# Antibody variants against a Bacteroidota endonuclease

The target is an endonuclease from Bacteroidota, possibly a single domain of it: MSEQQPYTVYALESESSGMLYIGFTEDVTRRLREHNAGKSKFTKGYRPWKLVYTEVVFGRKEARNREKFLKTSSGKKWLKEILKDGPIVQGIPASSADRE

The starting antibody Fv, numbered sequentially along each chain: VH: DVQLQESGPSLVKPSQTLSLTCSVTGDSIGMIGWSWIRKFPGNRLEYMGFVTYSGQALYNPSLKSRISITRDTSKNQYYLDLNSVTTEDTATYYCANGQLVYWGQGTLVTVSA VL: DIVLTQSPATLSVTPGNSVSLSCRASQSVDIFLHWYQQKSHESPRLLIKYADQRASGIPSRFSGSGSGTDFTLSINSVETEDFGMYFCQQSYKFPFTFGGGTKLEIK

This is the structural model for those sequences.
């Protein structure tokens, strides 16, 4: 069941613009280094990038499907909400302003 | 906001199966991955395994033959089954999301005759 | 498995002073090192993700640094609410692992 090749589905946030870039890879360490070295035309103009999200999935098709969802406007909106909701997980939100 | 709550027995006999439920509110469990972690007496934490957003699981090799993590998206719950327990499985069990940001409050399970 | 060794095991500090907690990995974990706080009778609380990024809602007195094998959690001007256990955790290679913890206590 979980014996397919693992992939990391990841999100980068541009430090200069706040833009999110979504990808998947077998080697996120190498891929992040490549993005910050300007080796991808879609990401070099918004360097530097920081890694803000990772998840493990199994199988290339599953990783591509997850990447496609996270690239949608609703997927990115959901991801930004998850990235905002840090250590308040004990049932009480950090601030009511964060719900706006 | 996402909230997690562990439930299940607090006492299990050796050789039995430890079964726990994590109930999730505030988001659908199908949107992200979910984990089980345990803390032994003496403050040692062990990552037990996770289930992906699509229901695929990966287990710590130390537990592979004994552990199962499953879910029921219609109930917004996911589960831990740990077979053939011994007293060494006595620990506080936590459910958490895959990135270990949202944690339940923990439930102590004692394995004793 | 990747072993995370935290030092010191216990750190006594007077509120208002600053401290640094160490986490050393048995092999490189790149930036995939995270820090948690756990107070008595509570669940772990994420402080720092990916070595140096404060989690949402975490006071600016907490900061993280390092990459590879050597990581530091710094707490400037420790407050009484900061006492408790601190754990590092790596997400570089499965199985993910935790350090043995540092207890921060009042001097």
């Amino acid at each position: 069941m979980s014996e397919q090749q693992p992939y990391t589905v990841y999100a980068l946030e541009s430090e200069s613009s706040g833009m999110l870039y979504i990808g998947f890879t077998e080697d996120v360490t190498r891929r992040l280094r490549e993005h910050n070295a300007g080796k991808s035309k879609f990401t070099k103009g918004y360097r530097p990038w920081k890694l803000v999200y990772t998840e493990v999935v199994f199988g290339r098709k599953e990783a591509r499907n997850r990447e496609k969802f996270l690239k949608t406007s609703s997927g990115k909106k959901w991801l930004k909400e998850i990235l905002k909701d840090g250590p308040i997980v004990q049932g009480i939100p950090a601030s009511s302003a964060d719900r706006e | 906001d996402v909230q997690l709550q562990e439930s299940g027995p607090s006492l299990v006999k050796p050789s039995q199966t430890l079964s726990l439920t994590c109930s999730v509110t505030g988001d659908s469990i199908g949107m992200i991955g979910w984990s089980w972690i345990r803390k032994f007496p003496g403050n040692r934490l062990e990552y037990m395994g996770f289930v992906t957003y699509s229901g695929q699981a990966l287990y710590n090799p130390s537990l592979k033959s004994r552990i199962s993590i499953t879910r029921d998206t219609s109930k917004n719950q996911y589960y831990l089954d740990l077979n053939s327990v011994t007293t060494e499985d006595t620990a506080t069990y936590y459910c958490a999301n895959g990135q270990l940001v949202y944690w339940g409050q923990g439930t102590l399970v004692t394995v004793s005759a | 498995d990747i072993v995370l060794t935290q030092s010191p095991a216990t750190l006594s500090v007077t509120p208002g002073n600053s401290v640094s907690l160490s986490c050393r990995a048995s092999q490189s974990v790149d930036i995939f090192l995270h820090w948690y706080q756990q107070k008595s009778h509570e669940s772990p609380r994420l402080l720092i993700k990916y070595a140096d990024q404060r989690a949402s809602g975490i006071p600016s007195r907490f900061s993280g640094s390092g990459s590879g094998t050597d990581f530091t959690l710094s707490i400037n001007s420790v407050e009484t609410e900061d006492f408790g256990m601190y754990f590092c955790q790596q997400s570089y290679k499965f199985p993910f692992t935790f350090g043995g913890g540092t207890k921060l206590e009042i001097k």

All structures here are computed, and every binding outcome is a prediction from the modelled interface, not a measurement.

Variant 1. Heavy-chain p.Ser54Lys/p.Gln56Asp/p.Ala57Ser changes CDR-H2, where Ser54 hydrogen-bonds to target Glu62, Gln56 bonds to target Gln4 and rests on Phe58, and Ala57 makes no steady contact. Set against the starting design, our current lead, predicted affinity comes out behind. Lys54 forms a salt bridge with Glu62, but Asp56 loses the Gln4 bond, and the pose shifts, separating light-chain Tyr50 from target Thr54. The new charge pair probably does not repay those losses.

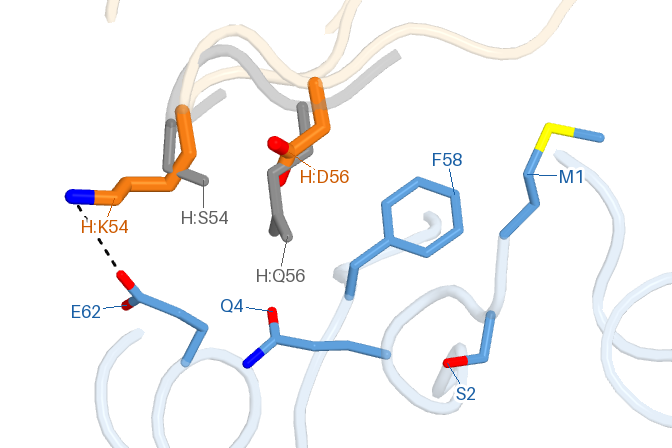
Heavy-chain p.Ser54Lys/p.Gln56Asp is shown near target Gln4, Phe58 and Glu62, with old side chains gray, new ones orange and target residues blue. Here and below, any dashes link polar atoms that lie close in one sampled model; the description keeps to bonds found in a majority of the models.

Variant 2. Heavy-chain p.Ile32Asn/p.Tyr53Glu accompanies light-chain p.Tyr50Arg. Ile32 lies against target Trp78, while Tyr53 contacts target Val57 and Arg66 and bonds to Glu62. Tyr50, in CDR-L2, covers the target strand at Leu51, Val52 and Thr54, bonding to both the backbone and side chain of Thr54. These replacements greatly weaken predicted binding. No reliable pose emerges, so contacts cannot explain the result, though exchanging both interface tyrosines for charged residues is a plausible cause.

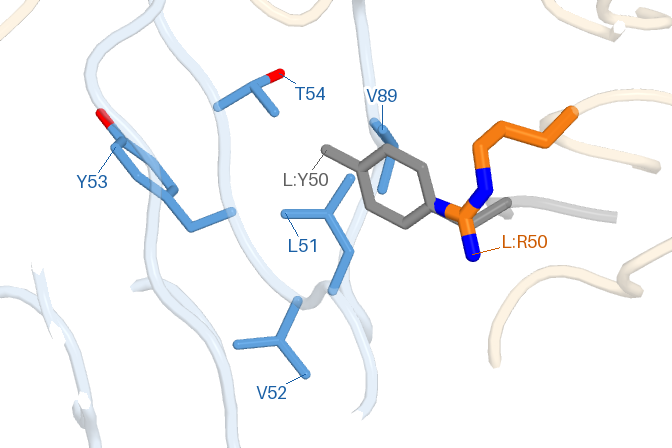
Light-chain p.Tyr50Arg is shown with target Leu51, Val52, Tyr53 and Thr54.

Variant 3. Light-chain p.Tyr50Arg now comes with heavy-chain p.Phe50Leu/p.Tyr102Leu. Besides the strand-binding Tyr50, this replaces Phe50, which meets target Val56 and Phe58, and Tyr102, which meets target Ile82 and Asp85. The variant is predicted to perform far worse than the current lead. Again the model cannot place the antibody with confidence. The shared arginine is a suspect, but other aromatic rings disappear with it both times.

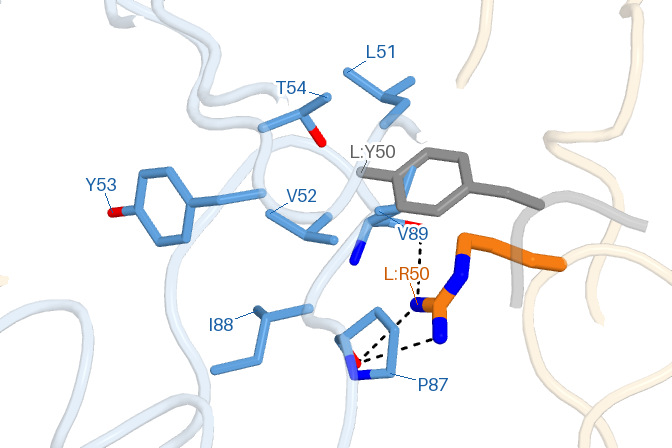
Light-chain p.Tyr50Arg is shown with target Leu51 to Thr54 and Pro87 to Val89.

Variant 4. Heavy-chain p.Phe50Val/p.Tyr102Lys and light-chain p.Tyr50Met revisit the same rings, which cover the target's strand and its Ile82 and Asp85. Predicted affinity falls far behind the current lead. In a shifted pose, Val50 has no steady partner, Met50 moves to target Val89, and Lys102 pairs with Asp85. Valine is probably too short to reach the strand, and methionine, though hydrophobic, cannot supply tyrosine's hydroxyl.

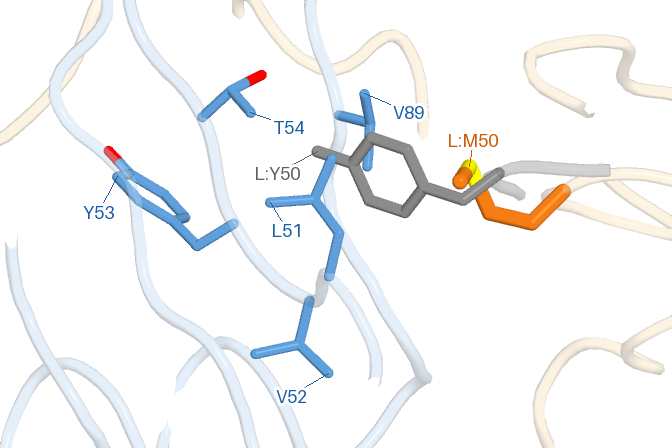
Light-chain p.Tyr50Met is shown with target Leu51, Val52, Thr54 and Val89.

Variant 5. Heavy-chain p.Gln99Ile/p.Val101Lys joins light-chain p.Tyr50Asn. In CDR-H3, Gln99 bonds to target Tyr53 and the Thr54 backbone, on the strand Tyr50 also holds, while Val101 only grazes target Asp85. The combination sharply weakens modelled binding. The pose moves, Ile99 settles on target Ile88 and Gln90, and Asn50 merely brushes Pro87 and Val89. Lys101 gains a salt bridge with Asp85, but giving up the strand's hydrogen bonds likely matters more.

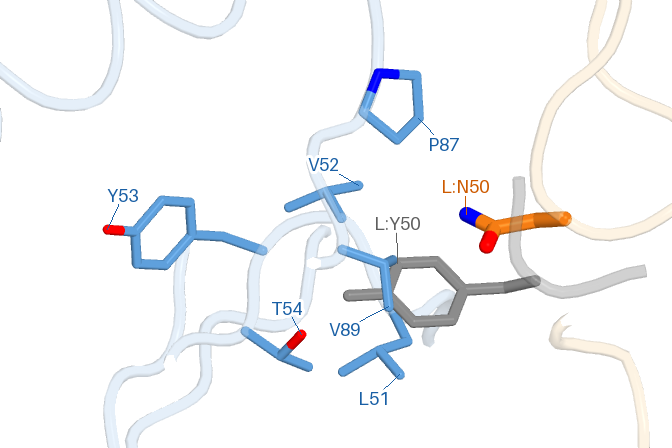
Light-chain p.Tyr50Asn is shown with target Leu51 to Thr54, Pro87 and Val89.

Variant 6. Heavy-chain p.Ile32Leu/p.Ser54Lys alters the residues facing target Trp78 and Glu62, respectively. In the prediction, it performs worse than the current lead. Leu32 keeps Trp78 and adds target Tyr53, and Lys54 pairs with Glu62. Yet the pose shifts and light-chain Tyr50 loses part of its hold on target Thr54, much as in variant 1. The long lysine may push the antibody out of position, although neither variant tests it alone.

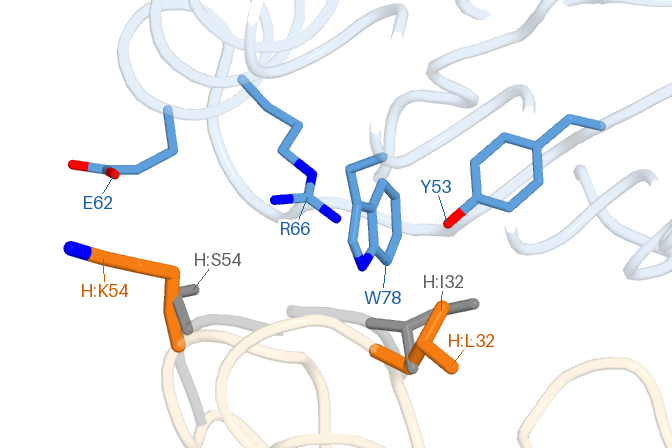
Heavy-chain p.Ile32Leu/p.Ser54Lys is shown with target Tyr53, Glu62, Arg66 and Trp78.

Variant 7. Light-chain p.Asp30Tyr/p.Ile31Glu/p.Tyr92Gln changes CDR-L1 and CDR-L3 beside a target helix. Asp30 bonds to target Thr29, Tyr92 grazes it, and Ile31 lightly touches target Leu32 and Leu51. Computed affinity comes out far behind the current lead. Tyr30 rests on Thr29 and Gln92 bonds to it, but Glu31 finds no partner, and in the shifted pose heavy-chain Gln99 loses its bond to target Tyr53. A carboxylate probably suits the leucine patch poorly.

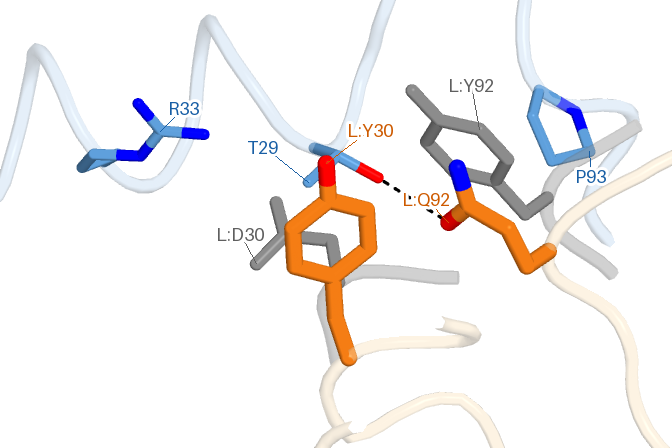
Light-chain p.Asp30Tyr/p.Tyr92Gln is shown with target Thr29, Arg33 and Pro93.

Variant 8. Heavy-chain p.Ile32Asn/p.Ala57Thr comes with light-chain p.Ala55Leu. Ile32 contacts target Trp78, and neither alanine has a steady partner. The replacements strengthen predicted binding, and this variant becomes the current lead. Asn32 still lies against Trp78, Thr57 stays off the target, and Leu55 just reaches target Leu83. As the pose adjusts, heavy-chain Gln56 and light-chain Lys49 gain bonds to the target backbone at Phe58 and Val52, while heavy-chain Gln99 loses its Thr54 bond but meets Ile82. Better overall seating may explain the gain, and Asn32 alone seems unlikely to have undone variant 2.

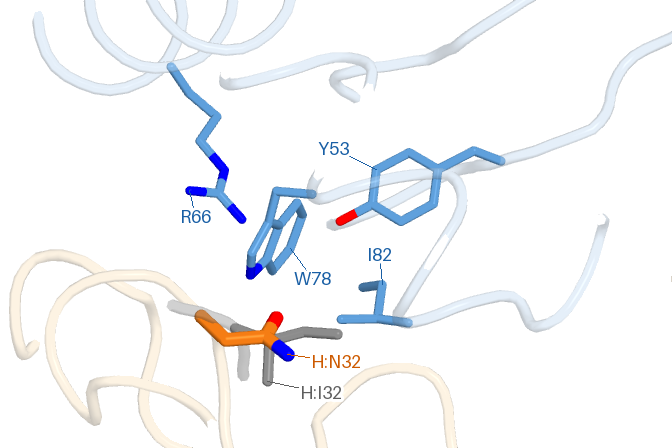
Heavy-chain p.Ile32Asn is shown with target Tyr53, Arg66, Trp78 and Ile82.

Variant 9. Heavy-chain p.Met31Ile is paired with light-chain p.Asp52Thr. Met31, in CDR-H1, bonds through its backbone to target Arg66 and lies on Phe69, whereas Asp52 has no steady contact. The variant is predicted to outperform the current lead, and both replacements are carried forward. Ile31 keeps those contacts and also reaches target Trp78, so its branched side chain may fit this aromatic patch better. Thr52 makes no steady contact, but an indirect contribution cannot be excluded.

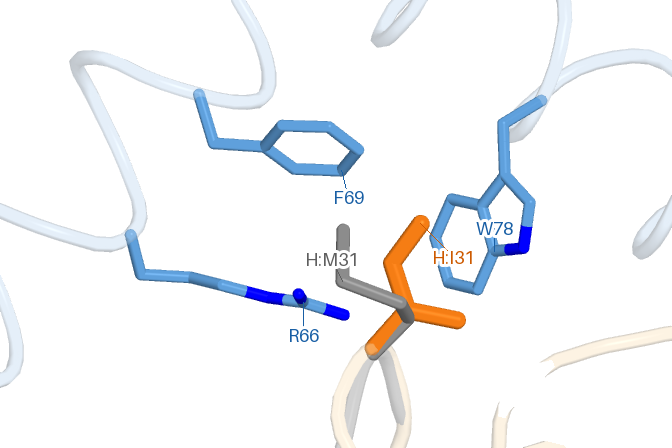
Heavy-chain p.Met31Ile is shown with target Arg66, Phe69 and Trp78.

Variant 10. Heavy-chain p.Phe50Ile/p.Leu58Ile joins light-chain p.Ser56Leu. Phe50 covers target Val56 and Phe58, Leu58 also meets Phe58, and Ser56 rests on target Lys84. Predicted affinity comes out behind the current lead. Ile58 and Leu56 keep their partners, but Ile50 loses steady contact, and the shifted pose takes heavy-chain Thr52 off Phe58. As with valine earlier, a smaller aliphatic side chain seems unable to match the ring's reach.

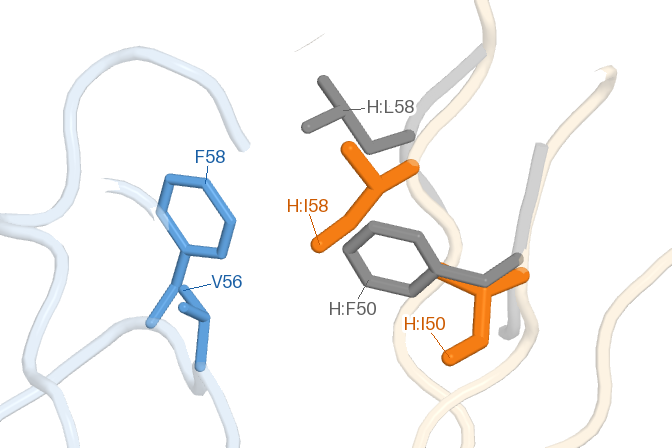
Heavy-chain p.Phe50Ile/p.Leu58Ile is shown with target Val56 and Phe58.

Variant 11. Heavy-chain p.Leu58Tyr comes with light-chain p.Phe32Leu. Leu58 touches target Phe58, and Phe32 touches target Val28 and Leu51. Together they strengthen modelled binding, giving a new current lead. Tyr58 sets a ring against Phe58, and Leu32 moves to target Thr29. Heavy-chain Thr52 and Gln56 add contacts with target Val57 and Glu62, while light-chain Asp30 trades its Thr29 bond for a salt bridge with target Arg33. Aromatic packing and a less bulky CDR-L1 could both help.

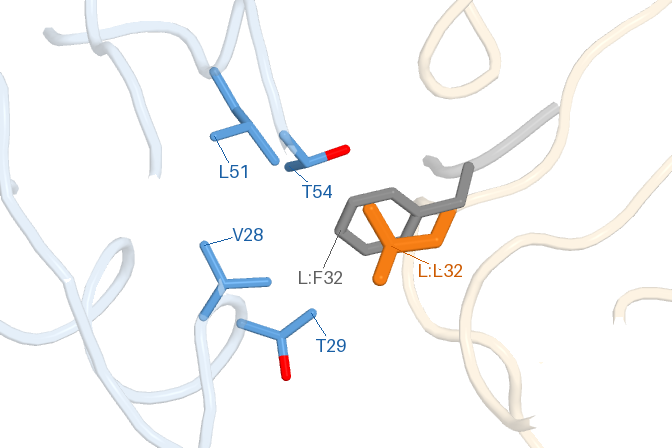
Light-chain p.Phe32Leu is shown with target Val28, Thr29, Leu51 and Thr54.

Variant 12. Heavy-chain p.Gln56Val accompanies light-chain p.Lys49Met. Gln56 bonds to the target Phe58 backbone and lies against Phe58 and Glu62. Lys49, a framework residue, bonds to the target Val52 backbone and pairs with Asp85. The variant performs far worse than the current lead in the prediction. The antibody adopts a different pose, with Val56 barely reaching target Asp98 and Met49 on Pro87. Neither new side chain can make the old polar bonds, which probably helped fix the orientation.

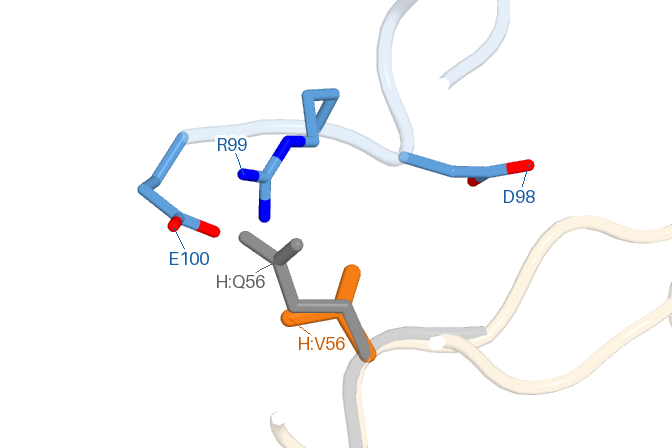
Heavy-chain p.Gln56Val is shown with target Asp98, Arg99 and Glu100, with the old binder laid onto the new pose.

Variant 13. Heavy-chain p.Tyr102Phe joins light-chain p.Asp30Phe/p.Ser56Trp. Tyr102 now only grazes target Gly86, and Ser56 grazes target Lys84 and Asp85, while Asp30 contacts target Thr29 and pairs with Arg33. Predicted affinity drops far behind the current lead. Every new ring finds a surface: Phe102 on target Gly86 and Ile88, Trp56 on Pro87, and Phe30 on the helix around Thr29. Added packing therefore guarantees nothing, and the lost Arg33 salt bridge may be part of the cost.

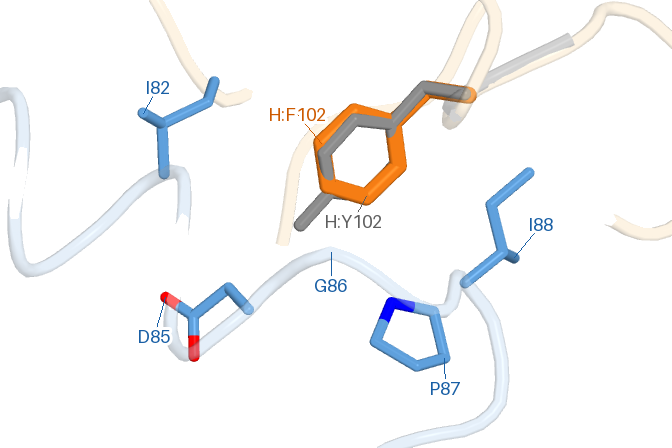
Heavy-chain p.Tyr102Phe is shown with target Ile82 and Asp85 to Ile88.

Variant 14. Heavy-chain p.Val101Arg is paired with light-chain p.Ile31Val. Val101 lightly touches target Asp85, and Ile31 lies against target Leu51. The pair greatly weakens computed binding. Arg101 forms a salt bridge with Asp85, Val31 scarcely reaches Leu51, and light-chain Leu32 moves from target Thr29 to Val28 and Leu51. These contacts do not fully explain so large a drop. Arginine may add little because light-chain Lys49 already pairs with Asp85.

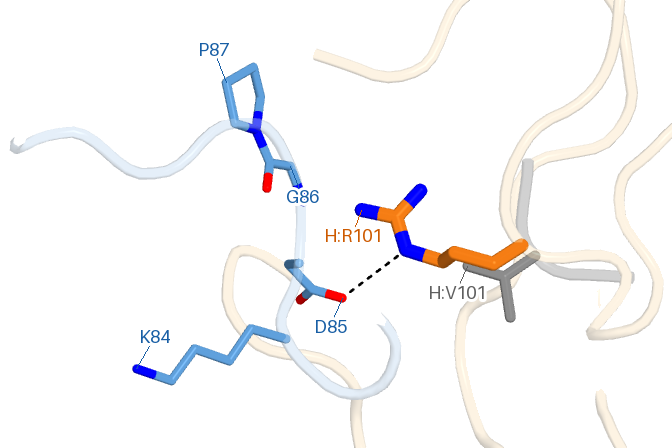
Heavy-chain p.Val101Arg is shown with target Lys84 to Pro87.

Variant 15. Heavy-chain p.Tyr102Asn comes with light-chain p.Tyr50Thr. Tyr102 is marginal, at target Gly86, whereas Tyr50 spans target Leu51 to Thr54 and bonds to Thr54. The variant is predicted to perform worse than the current lead. Asn102 has no steady partner, Thr50 only brushes Leu51, and light-chain Ile31 loses Leu51. Threonine retains a hydroxyl but probably lacks the length to deliver it and the breadth to cover the strand.

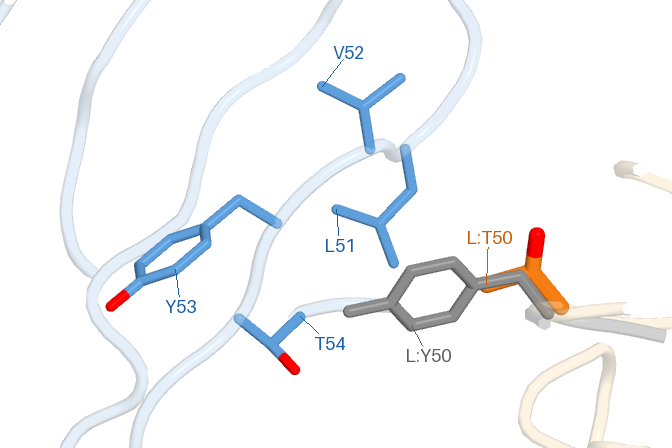
Light-chain p.Tyr50Thr is shown with target Leu51, Val52, Tyr53 and Thr54.

Variant 16. Heavy-chain p.Ser54Leu accompanies light-chain p.Leu32Gln. Ser54 bonds to target Glu62, and Leu32 rests on target Thr29. Modelled affinity comes out far behind the current lead. Leu54 presses against Glu62 without bonding, heavy-chain Tyr53 also loses its Glu62 bond, and Gln32 only grazes target Val28 and Thr54. Both replacements look mismatched, with a nonpolar group beside a carboxylate and a polar one at a partly hydrophobic surface.

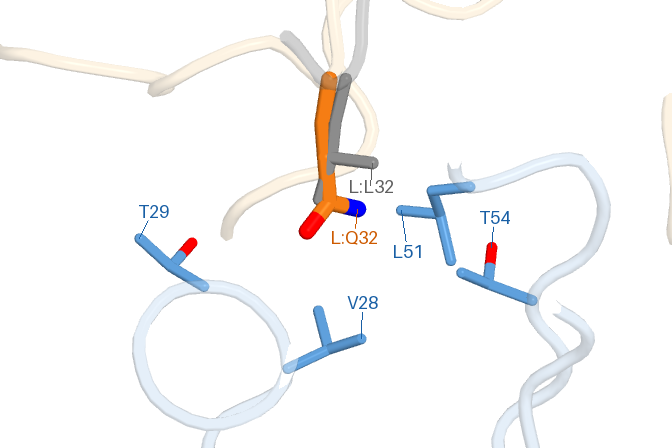
Light-chain p.Leu32Gln is shown with target Val28, Thr29, Leu51 and Thr54.

Variant 17. Heavy-chain p.Ile31Leu joins light-chain p.Asp30Leu/p.Tyr50Asn. Ile31 contacts target Arg66, Phe69 and Trp78, Asp30 meets target Thr29 and Arg33, and Tyr50 covers the strand. These replacements weaken predicted binding. The pose shifts, Leu31 loses Trp78, Leu30 has no steady partner, and Asn50 leaves the strand to bond with the target Pro87 backbone. Each gives up a contact, so the cost may well be shared.

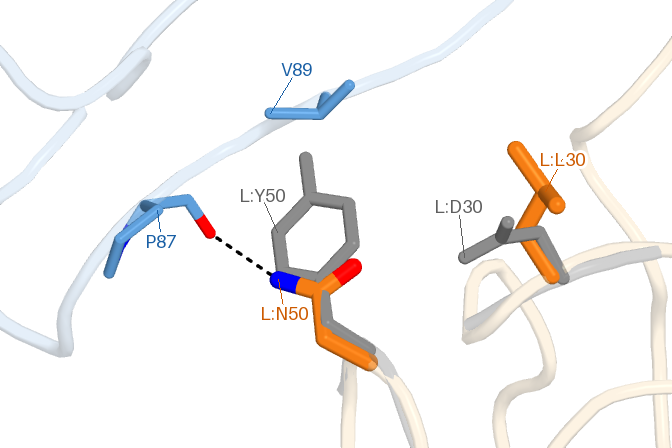
Light-chain p.Asp30Leu/p.Tyr50Asn is shown with target Pro87 and Val89, with the old binder laid onto the new pose.

The best design overall is variant 11, which carries heavy-chain p.Met31Ile/p.Ile32Asn/p.Ala57Thr/p.Leu58Tyr and light-chain p.Phe32Leu/p.Asp52Thr/p.Ala55Leu. Its interface is modelled with confidence, and it is predicted to bind far better than the starting design.

Its sequence is: VH: DVQLQESGPSLVKPSQTLSLTCSVTGDSIGINGWSWIRKFPGNRLEYMGFVTYSGQTYYNPSLKSRISITRDTSKNQYYLDLNSVTTEDTATYYCANGQLVYWGQGTLVTVSA VL: DIVLTQSPATLSVTPGNSVSLSCRASQSVDILLHWYQQKSHESPRLLIKYATQRLSGIPSRFSGSGSGTDFTLSINSVETEDFGMYFCQQSYKFPFTFGGGTKLEIK

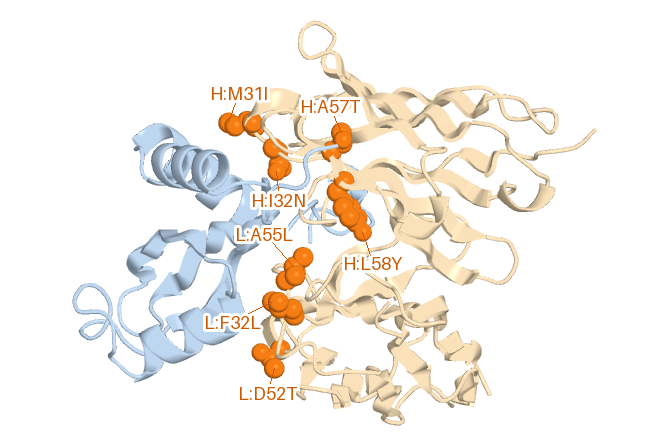
The whole final complex is shown with the target pale blue, the binder pale orange and side chains that differ from the start as orange spheres.

The predictions favor a binder that holds the target strand from Leu51 to Phe58 with aromatic rings and hydrogen bonds. Light-chain Tyr50 covers one end, supported by light-chain Ile31, Lys49 and Gln53 and heavy-chain Gln99. Heavy-chain Phe50 and Tyr58 meet the other end, where heavy-chain Gln56 bonds to the backbone.

On the flanking helices, they favor a branched hydrophobic residue, heavy-chain Ile31, against target Phe69 and Trp78, and hydroxyls from heavy-chain Tyr53 and Ser54 at target Glu62. Light-chain Leu32 suits target Thr29, and the acidic light-chain Asp30 suits target Arg33.

They disfavor removing the ring at position 50 of either chain, enlarging heavy-chain Ser54, and making the strand's polar partners nonpolar. Extra positive charge in CDR-H3 near target Asp85 also accompanies weaker predicted binding, even when a salt bridge forms. Because every variant combines replacements, these preferences are inferences from patterns, and none is established for a single residue.